# A nanobody against a CHC2-type zinc finger protein

The starting nanobody sat with all three CDR loops against its target, a zinc finger CHC2-type domain-containing protein from Eubacteriales. Every structure and outcome here was computed, and none was measured in a lab.

Target sequence: MEASKVIRKVHMDCPLCDKKHDVEERKRLASITIKGDKVDYEEHFFYCINADEEEREFETGAMANENLLNARNAYRVLHGLLTSEY

Starting nanobody: QVQLVESGGGLVQPGGSLRLSCAASGFTFSSFGMIWVRQAPGKGPEWIAYIYDSPILYRDDSTKGRFTISRDNAKNTLYLQMTSLKPEDTALYYCARALGLSRPTGYRGPGTQVTVSS

Structure prediction before any mutation:
Amino acid sequence: MEASKVIRKVHMDCPLCDKKHDVEERKRLASITIKGDKVDYEEHFFYCINADEEEREFETGAMANENLLNARNAYRVLHGLLTSEY
Amino acid sequence: QVQLVESGGGLVQPGGSLRLSCAASGFTFSSFGMIWVRQAPGKGPEWIAYIYDSPILYRDDSTKGRFTISRDNAKNTLYLQMTSLKPEDTALYYCARALGLSRPTGYRGPGTQVTVSS
């Protein structure tokens, strides 16, 4: 797992610690296997320093959709297929 | 206190069906993606399916046509409908909060045993 980079801080009601605070938005180069092929893609997530050390990451629904799209597009590029923007 | 409690497991014959439930409490259920994972005796954990509101992701085609993940945010409950069960589906099934595609599981429940045998 590659090290993550902080993109910005977002002031929000954090679902991990149940407090409103500045939550780090981070990105990393991640990998997933799709149809037997390892695919690298840019993954975005939120990181809560207040949460238990074992579970400090979370995604919003919108963020999960973007991450899945990025992974699928990377798979399509690997196989010479058209990309999608959803 | 985050709590996840699975139910609905049991002994079933090959070809049978089961619906597993995962009751969640102690956190805002609708804010988290959820995942079902199974662990067969002597094997490592194997994730099955992952759900937010959208997207839904299934690990592989062999379970995709037989297993359906769903959730009811009003009831704080995650479900796994299993059909056409096979002996190789025998495992401890547990739910967890999903961290993301590359890190599938966080806090988990103790699991419910599914045994598929003649």

Numbering runs sequentially along each chain, without an antibody scheme. CDR1 rested on the target's Pro15 and Leu16, and CDR2 lay along the target from Glu59 to Asn65. CDR3 faced several acidic side chains and set its Leu101 against a hydrophobic patch of target Ile32, Tyr41 and Leu68. Each variant was built on the template, the best design up to that point, and compared with it.

## The hydrophobic patch

The first variant had histidine in place of Tyr52 and valine in place of Pro55 in CDR2, plus tyrosine in place of Leu101 in CDR3. Basically, these swaps pushed predicted binding upward. Tyr101 still covered the patch, while also reaching target Asn67 and hydrogen bonding to the helix backbone at Ala64 and Leu68. His52 added a bond to the backbone of target Gly61, and both CDR2 replacements met Ala64. Any of the three could have helped, and all entered the template.

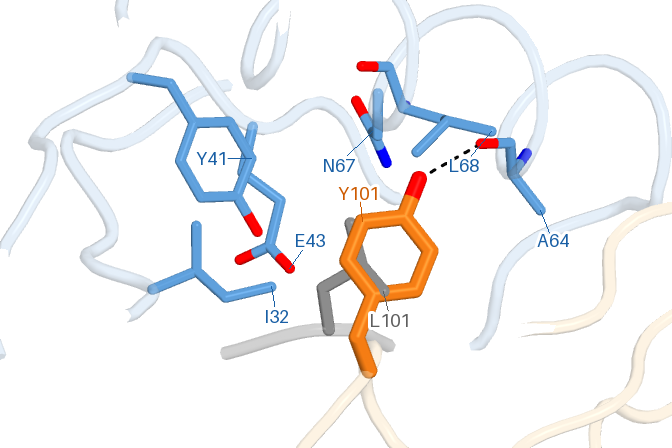
Tyrosine (orange) in place of Leu101 (gray), with target residues including Ile32, Tyr41, Ala64 and Leu68 in blue. The close-ups each come from a single predicted structure, whose polar contacts are dashed; the text counts only contacts that most of the models share.

Next, CDR3 took tyrosine in place of Ser102 and serine in place of Thr105. The outcome was no real change in predicted binding. The ring found target Ile32, where Ser102 had made no steady contact, and position 105 traded packing for a hydrogen bond with target Glu55. Binder Gly100 lost its backbone bond to target Glu59, perhaps offsetting the gains. The template stood.

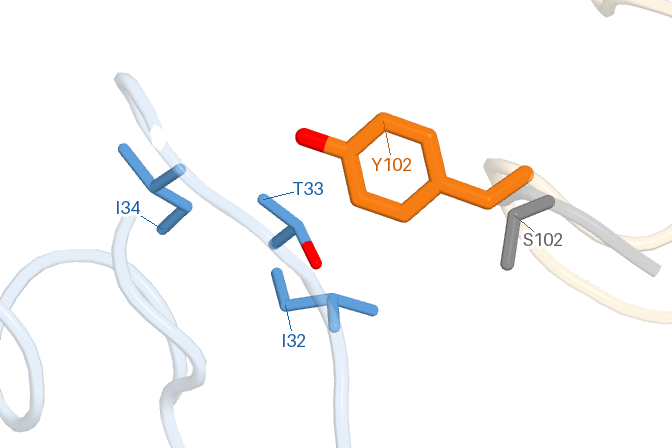
Tyrosine in place of Ser102, beside target Ile32, Thr33 and Ile34.

## The Pro15 and Glu55 loops of the target

Another variant paired histidine in place of Phe32 in CDR1 with glutamine in place of Arg97 in CDR3. Bottom line: much poorer predicted binding. Phe32 had nestled against target Pro15, Leu16 and Phe58, while Arg97 had only grazed Leu16. Neither replacement held a steady contact, and the nanobody shifted. Histidine may have been too polar for that greasy surface, though its effect was not isolated.

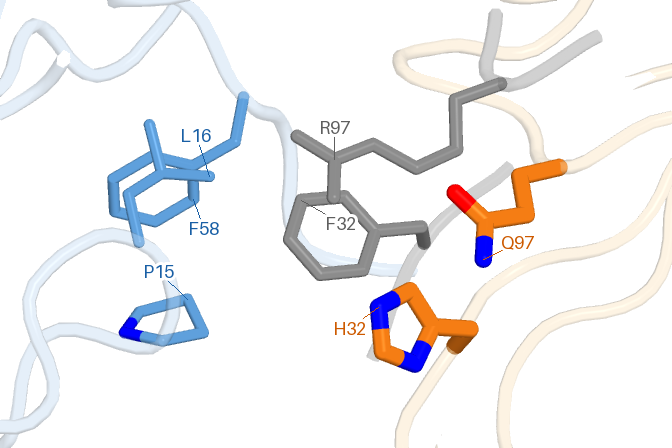
Histidine in place of Phe32 and glutamine in place of Arg97, with target Pro15, Leu16 and Phe58.

Arginine in place of Ser31 in CDR1, together with serine in place of Thr105, pushed modelled binding upward. The longer Arg31 stayed on target Pro15 and reached the backbone of Asp13 with a hydrogen bond. Ser105 kept threonine's packing against target Glu55 and added a hydrogen bond. Both swaps were carried forward.

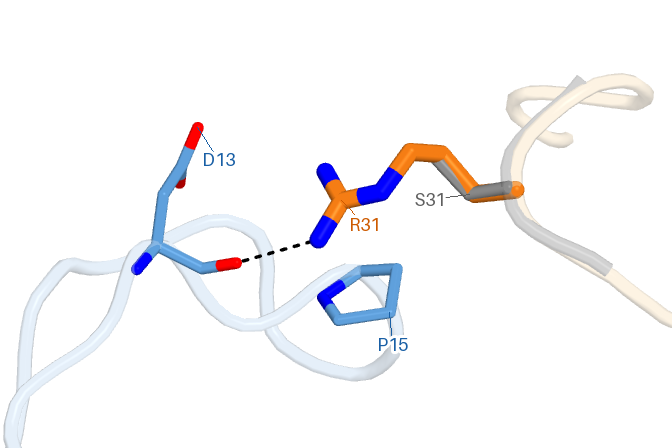
Arginine in place of Ser31, beside target Asp13 and Pro15.

The outcome of tyrosine in place of Arg97 and phenylalanine in place of Tyr107, at opposite ends of CDR3, was a loss of predicted binding. One swap removed the charge that had paired with target Glu55, and the other cost a hydrogen bond to target Asp52. Both new rings merely brushed Glu55 as the pose moved, and neither was kept.

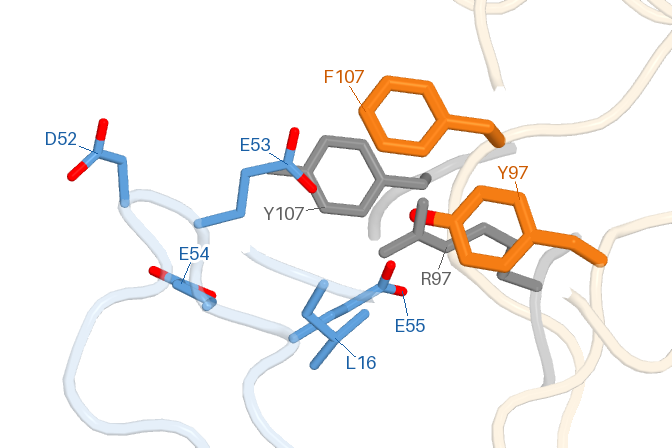
Tyrosine in place of Arg97 and phenylalanine in place of Tyr107, with target Leu16 and Asp52 through Glu55.

Then came tyrosine in place of Phe32 and threonine back in place of Ser105. Bottom line: poorer computed binding. Tyr32 skimmed target Pro15, whereas phenylalanine had sat against Pro15 and Leu16, and Thr105 let go of target Glu55. The pose changed again. As with histidine, added polarity at position 32 was a plausible cause, though an unproven one.

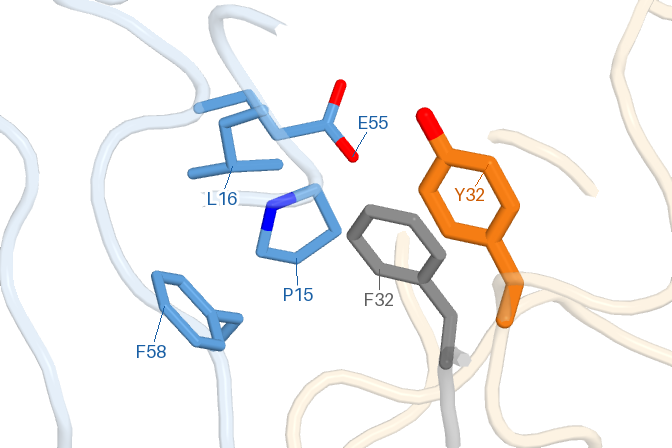
Tyrosine in place of Phe32, with target Pro15, Leu16, Glu55 and Phe58.

## The acidic stretch

In CDR2, aspartate in place of Tyr50 and glutamine in place of His52 pushed predicted binding sharply downward. Tyr50 had hydrogen bonded to target Glu59, and His52 to the target backbone at Glu59 and Gly61. The variant could not be placed reliably, so repulsion between the new aspartate and Glu59 was only an inference.

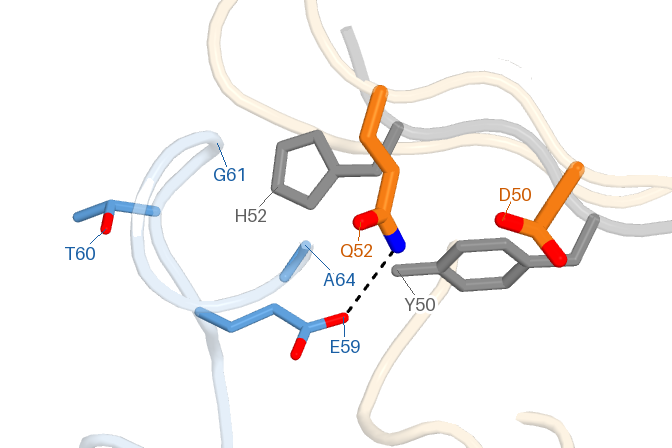
Aspartate in place of Tyr50 and glutamine in place of His52, with target Glu59, Thr60, Gly61 and Ala64.

The outcome of lysine in place of Tyr50, with glutamate in place of Leu99 in CDR3, was a large loss of expected binding. The old residues had touched target Glu59 and Glu55 respectively, and no trustworthy pose emerged for the new ones. A carboxylate facing the target's glutamates was a likely liability, but the lysine could not be cleared.

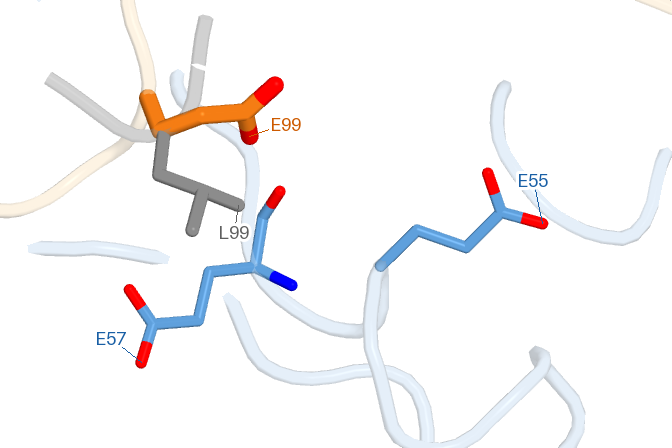
Glutamate in place of Leu99, with target Glu55 and Glu57.

CDR3 next received lysine in place of both Leu99 and Tyr107. Bottom line: improved predicted binding. Position 99 moved its packing from target Glu55 to Glu57. Lys107 gave up the bond to target Asp52 but stayed against Glu55, bonding to it through its own backbone. Neither lysine formed a salt bridge, so the benefit may have come from general attraction to this acidic loop. This variant became the template.

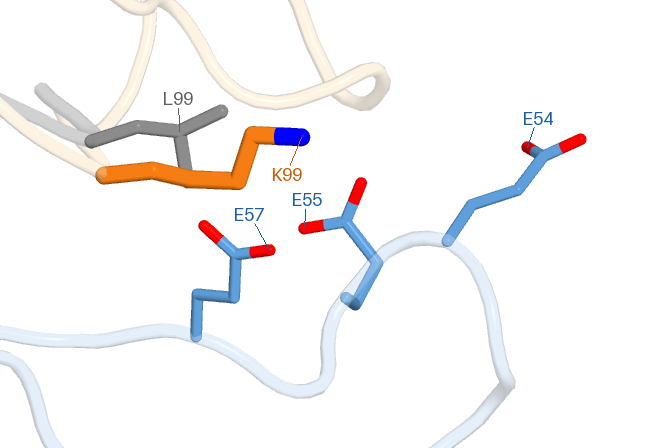
Lysine in place of Leu99, beside target Glu54, Glu55 and Glu57.

## The helix face and the charged flanks

Aspartate in place of Val55 in CDR2 and histidine in place of Arg103 in CDR3 drove computed binding steeply downward. Asp55 hydrogen bonded to target Asn65 but lost valine's contact with Ala64. Arg103 had formed a salt bridge with target Glu43, despite the like charge of target Arg28 nearby, and His103 held nothing steadily. Both swaps made the binder less positive, which probably suited this surface poorly.

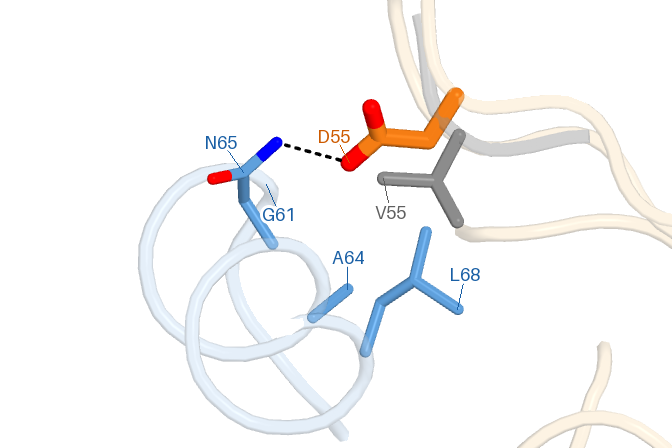
Aspartate in place of Val55, with target Gly61, Ala64, Asn65 and Leu68.

The outcome of isoleucine in place of Arg31, with phenylalanine in place of Leu57 in CDR2, was a loss of modelled binding. Phe57 settled on target Leu68, which leucine had only grazed. Ile31 still covered target Pro15, but its nonpolar side chain could not bond to the Asp13 backbone, a loss that may have outweighed the new packing.

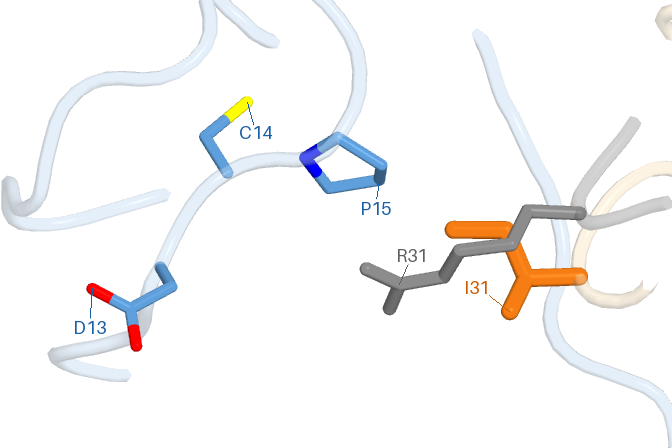
Isoleucine in place of Arg31, beside target Asp13, Cys14 and Pro15.

Another CDR3 variant carried tyrosine in place of Arg97 and phenylalanine in place of Arg103. Bottom line: far poorer predicted binding. The arginines had formed salt bridges with target Glu55 and Glu43 respectively, which neutral rings cannot do. That was the likely trouble, though there was no dependable pose to inspect.

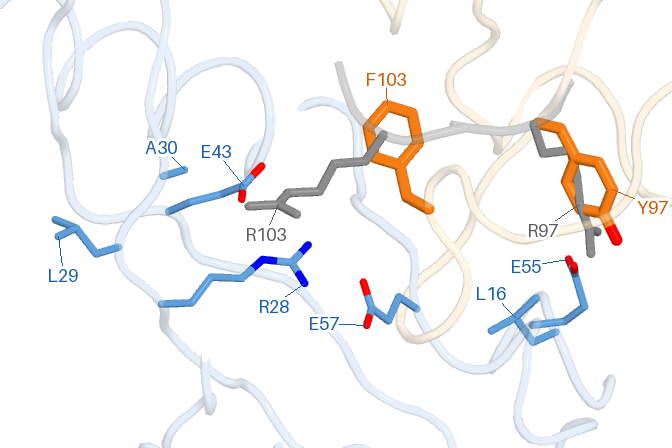
Tyrosine in place of Arg97 and phenylalanine in place of Arg103, laid onto the template's pose near target Arg28, Glu43, Glu55 and Glu57.

Basically, histidine in place of Tyr50 in CDR2 and arginine in place of Gly106 in CDR3 pushed predicted binding upward. The local contacts did not explain it: hydrogen bonds to target Glu59 and Glu55 disappeared, His50 only skimmed target Ala64, and Arg106 hardly reached target Glu54 and Glu55. Elsewhere, binder Arg31 gained a salt bridge to target Asp18, and framework Trp47 met target Leu68. Those changes or the added charge may have helped. Both swaps joined the template.

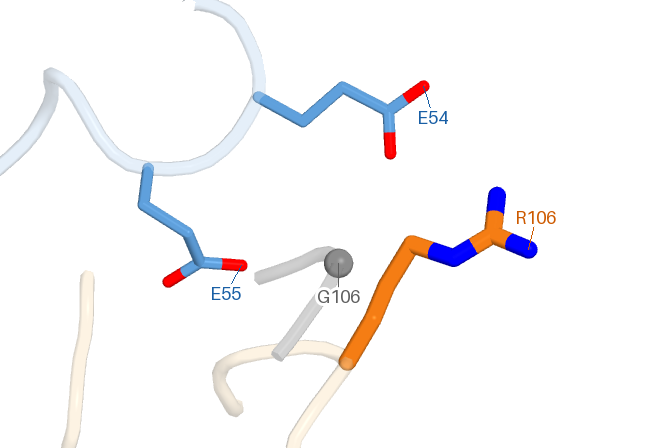
Arginine in place of Gly106, beside target Glu54 and Glu55.

## The centre of the interface and its rims

One variant combined glutamate in place of Arg59 in CDR2 with tyrosine in place of Gly100 and tryptophan in place of Tyr101 in CDR3. The outcome was a large loss of computed binding. In the template, the Arg59 backbone had bonded to target Arg72, Gly100 had brushed target Glu59, and Tyr101 had covered the hydrophobic patch while bonding to target Tyr41. Larger rings may have crowded the site, but the variant's placement was too uncertain to tell.

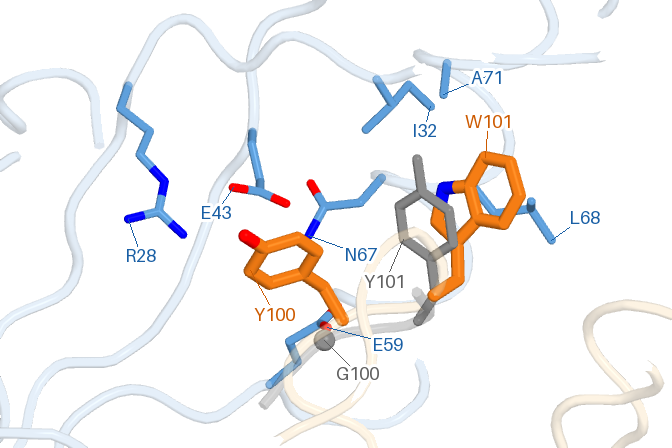
Tyrosine in place of Gly100 and tryptophan in place of Tyr101, with target Ile32, Glu59, Asn67 and Leu68.

In CDR2, serine went in place of His52 and lysine in place of Val55. Bottom line: much poorer expected binding. The short serine lost histidine's bond to the backbone of target Glu59 and scarcely met Gly61. Lys55 kept valine's contact with target Gly61 and added Asn65. Binder Tyr101 also lost its hold on target Tyr41 and Glu59, suggesting that the disturbance spread to CDR3.

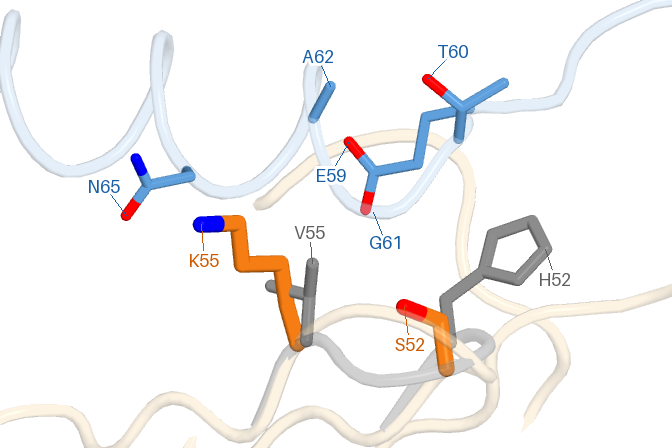
Serine in place of His52 and lysine in place of Val55, with target Glu59, Thr60, Gly61 and Asn65.

Two reversions, serine in place of Arg31 and glycine in place of Arg106, pushed modelled binding downward. Ser31 lost the salt bridges to target Asp13 and Asp18 and kept only a faint touch on Pro15. Gly106 recovered its backbone bond to target Glu55, which apparently did not make up for removing two positive charges.

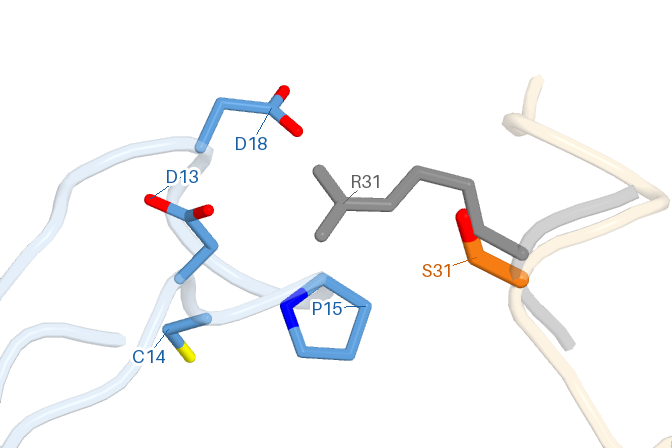
Serine in place of Arg31, with target Asp13, Cys14, Pro15 and Asp18.

Serine in place of Arg31 appeared again, now with tyrosine in place of His50 and phenylalanine in place of Val55. The outcome was a large loss of predicted binding. Tyr50 regained its bond to target Glu59, and position 55 moved from target Gly61 to Ala64 and Asn65. However, the Arg31 salt bridges vanished, binder Leu57 left target Ala64 and Asn65, and binder Trp47 left target Leu68. The bulkier rings may have displaced their neighbours from the helix.

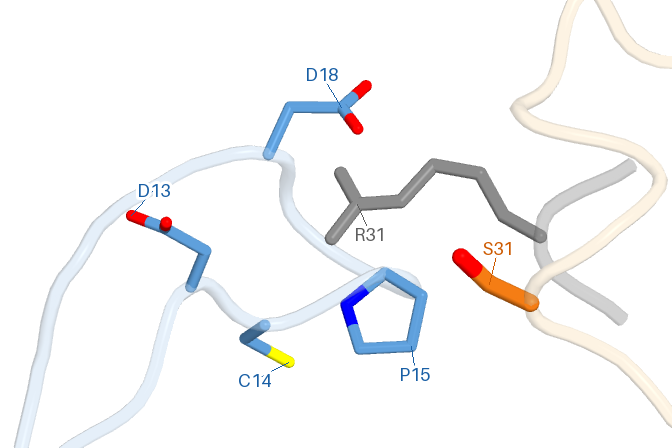
Target Asp13, Cys14, Pro15 and Asp18, shown with serine in place of the binder's Arg31.

Bottom line on tyrosine in place of Leu57 in CDR2 and phenylalanine in place of Ser102 in CDR3: far poorer computed binding. Tyr57 kept target Leu68 but exchanged Ala64 and Asn65 for Arg72. Phe102 leaned on target Ile32, which serine had only brushed. The nanobody shifted, perhaps to accommodate the rings, and its Arg31 and Trp47 parted from target Asp18 and Leu68.

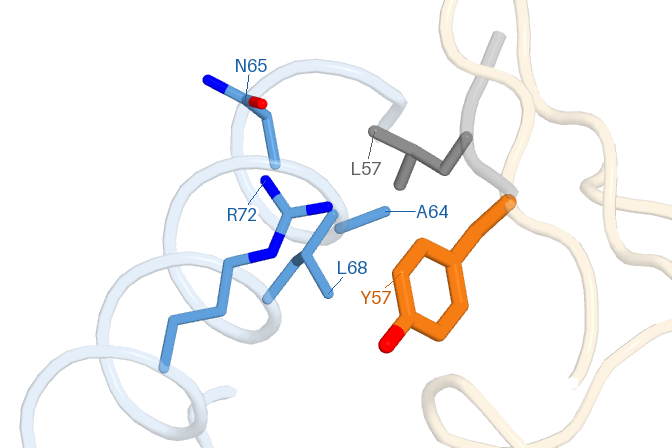
Tyrosine in place of Leu57, with target Ala64, Asn65, Leu68 and Arg72.

## The whole interface

The best design was the variant that introduced His50 and Arg106, having inherited Arg31, His52, Val55, Lys99, Tyr101, Ser105 and Lys107. Its interface was confidently modelled, and its predicted binding was far better than at the start.

Final nanobody: QVQLVESGGGLVQPGGSLRLSCAASGFTFSRFGMIWVRQAPGKGPEWIAHIHDSVILYRDDSTKGRFTISRDNAKNTLYLQMTSLKPEDTALYYCARAKGYSRPSRKRGPGTQVTVSS

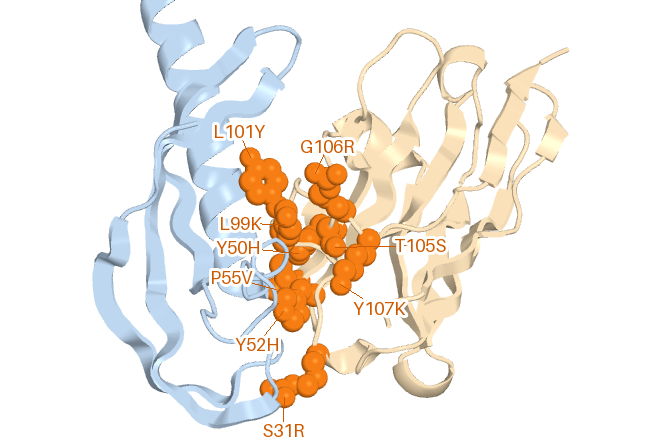
The final complex, with the target pale blue, the nanobody pale orange and side chains that differ from the start as orange spheres.

Because swaps always came in groups, preferences at single positions remained inferences. The predictions favored a binder with Tyr101 on the target's Ile32, Tyr41 and Leu68 patch, a nonpolar Phe32 on target Pro15 and Leu16, and His52 bonding to the backbone of target Glu59. Modest aliphatic side chains at binder positions 55 and 57 suited the target helix, and Ser105 offered a small hydroxyl partner to target Glu55.

Around that core, the predictions favored positive charge on the binder: Arg31 for target Asp13 and Asp18, Arg103 for target Glu43, Glu57 and Glu59, and basic residues at 97, 99, 106 and 107 near the acidic loop. Charge alone was not enough, since variants with lysine at 50 or 55 fared badly. The changes the predictions argued against were removing those arginines, adding acidic side chains, making position 32 more polar, and putting larger rings at 55, 57, 100 or 101.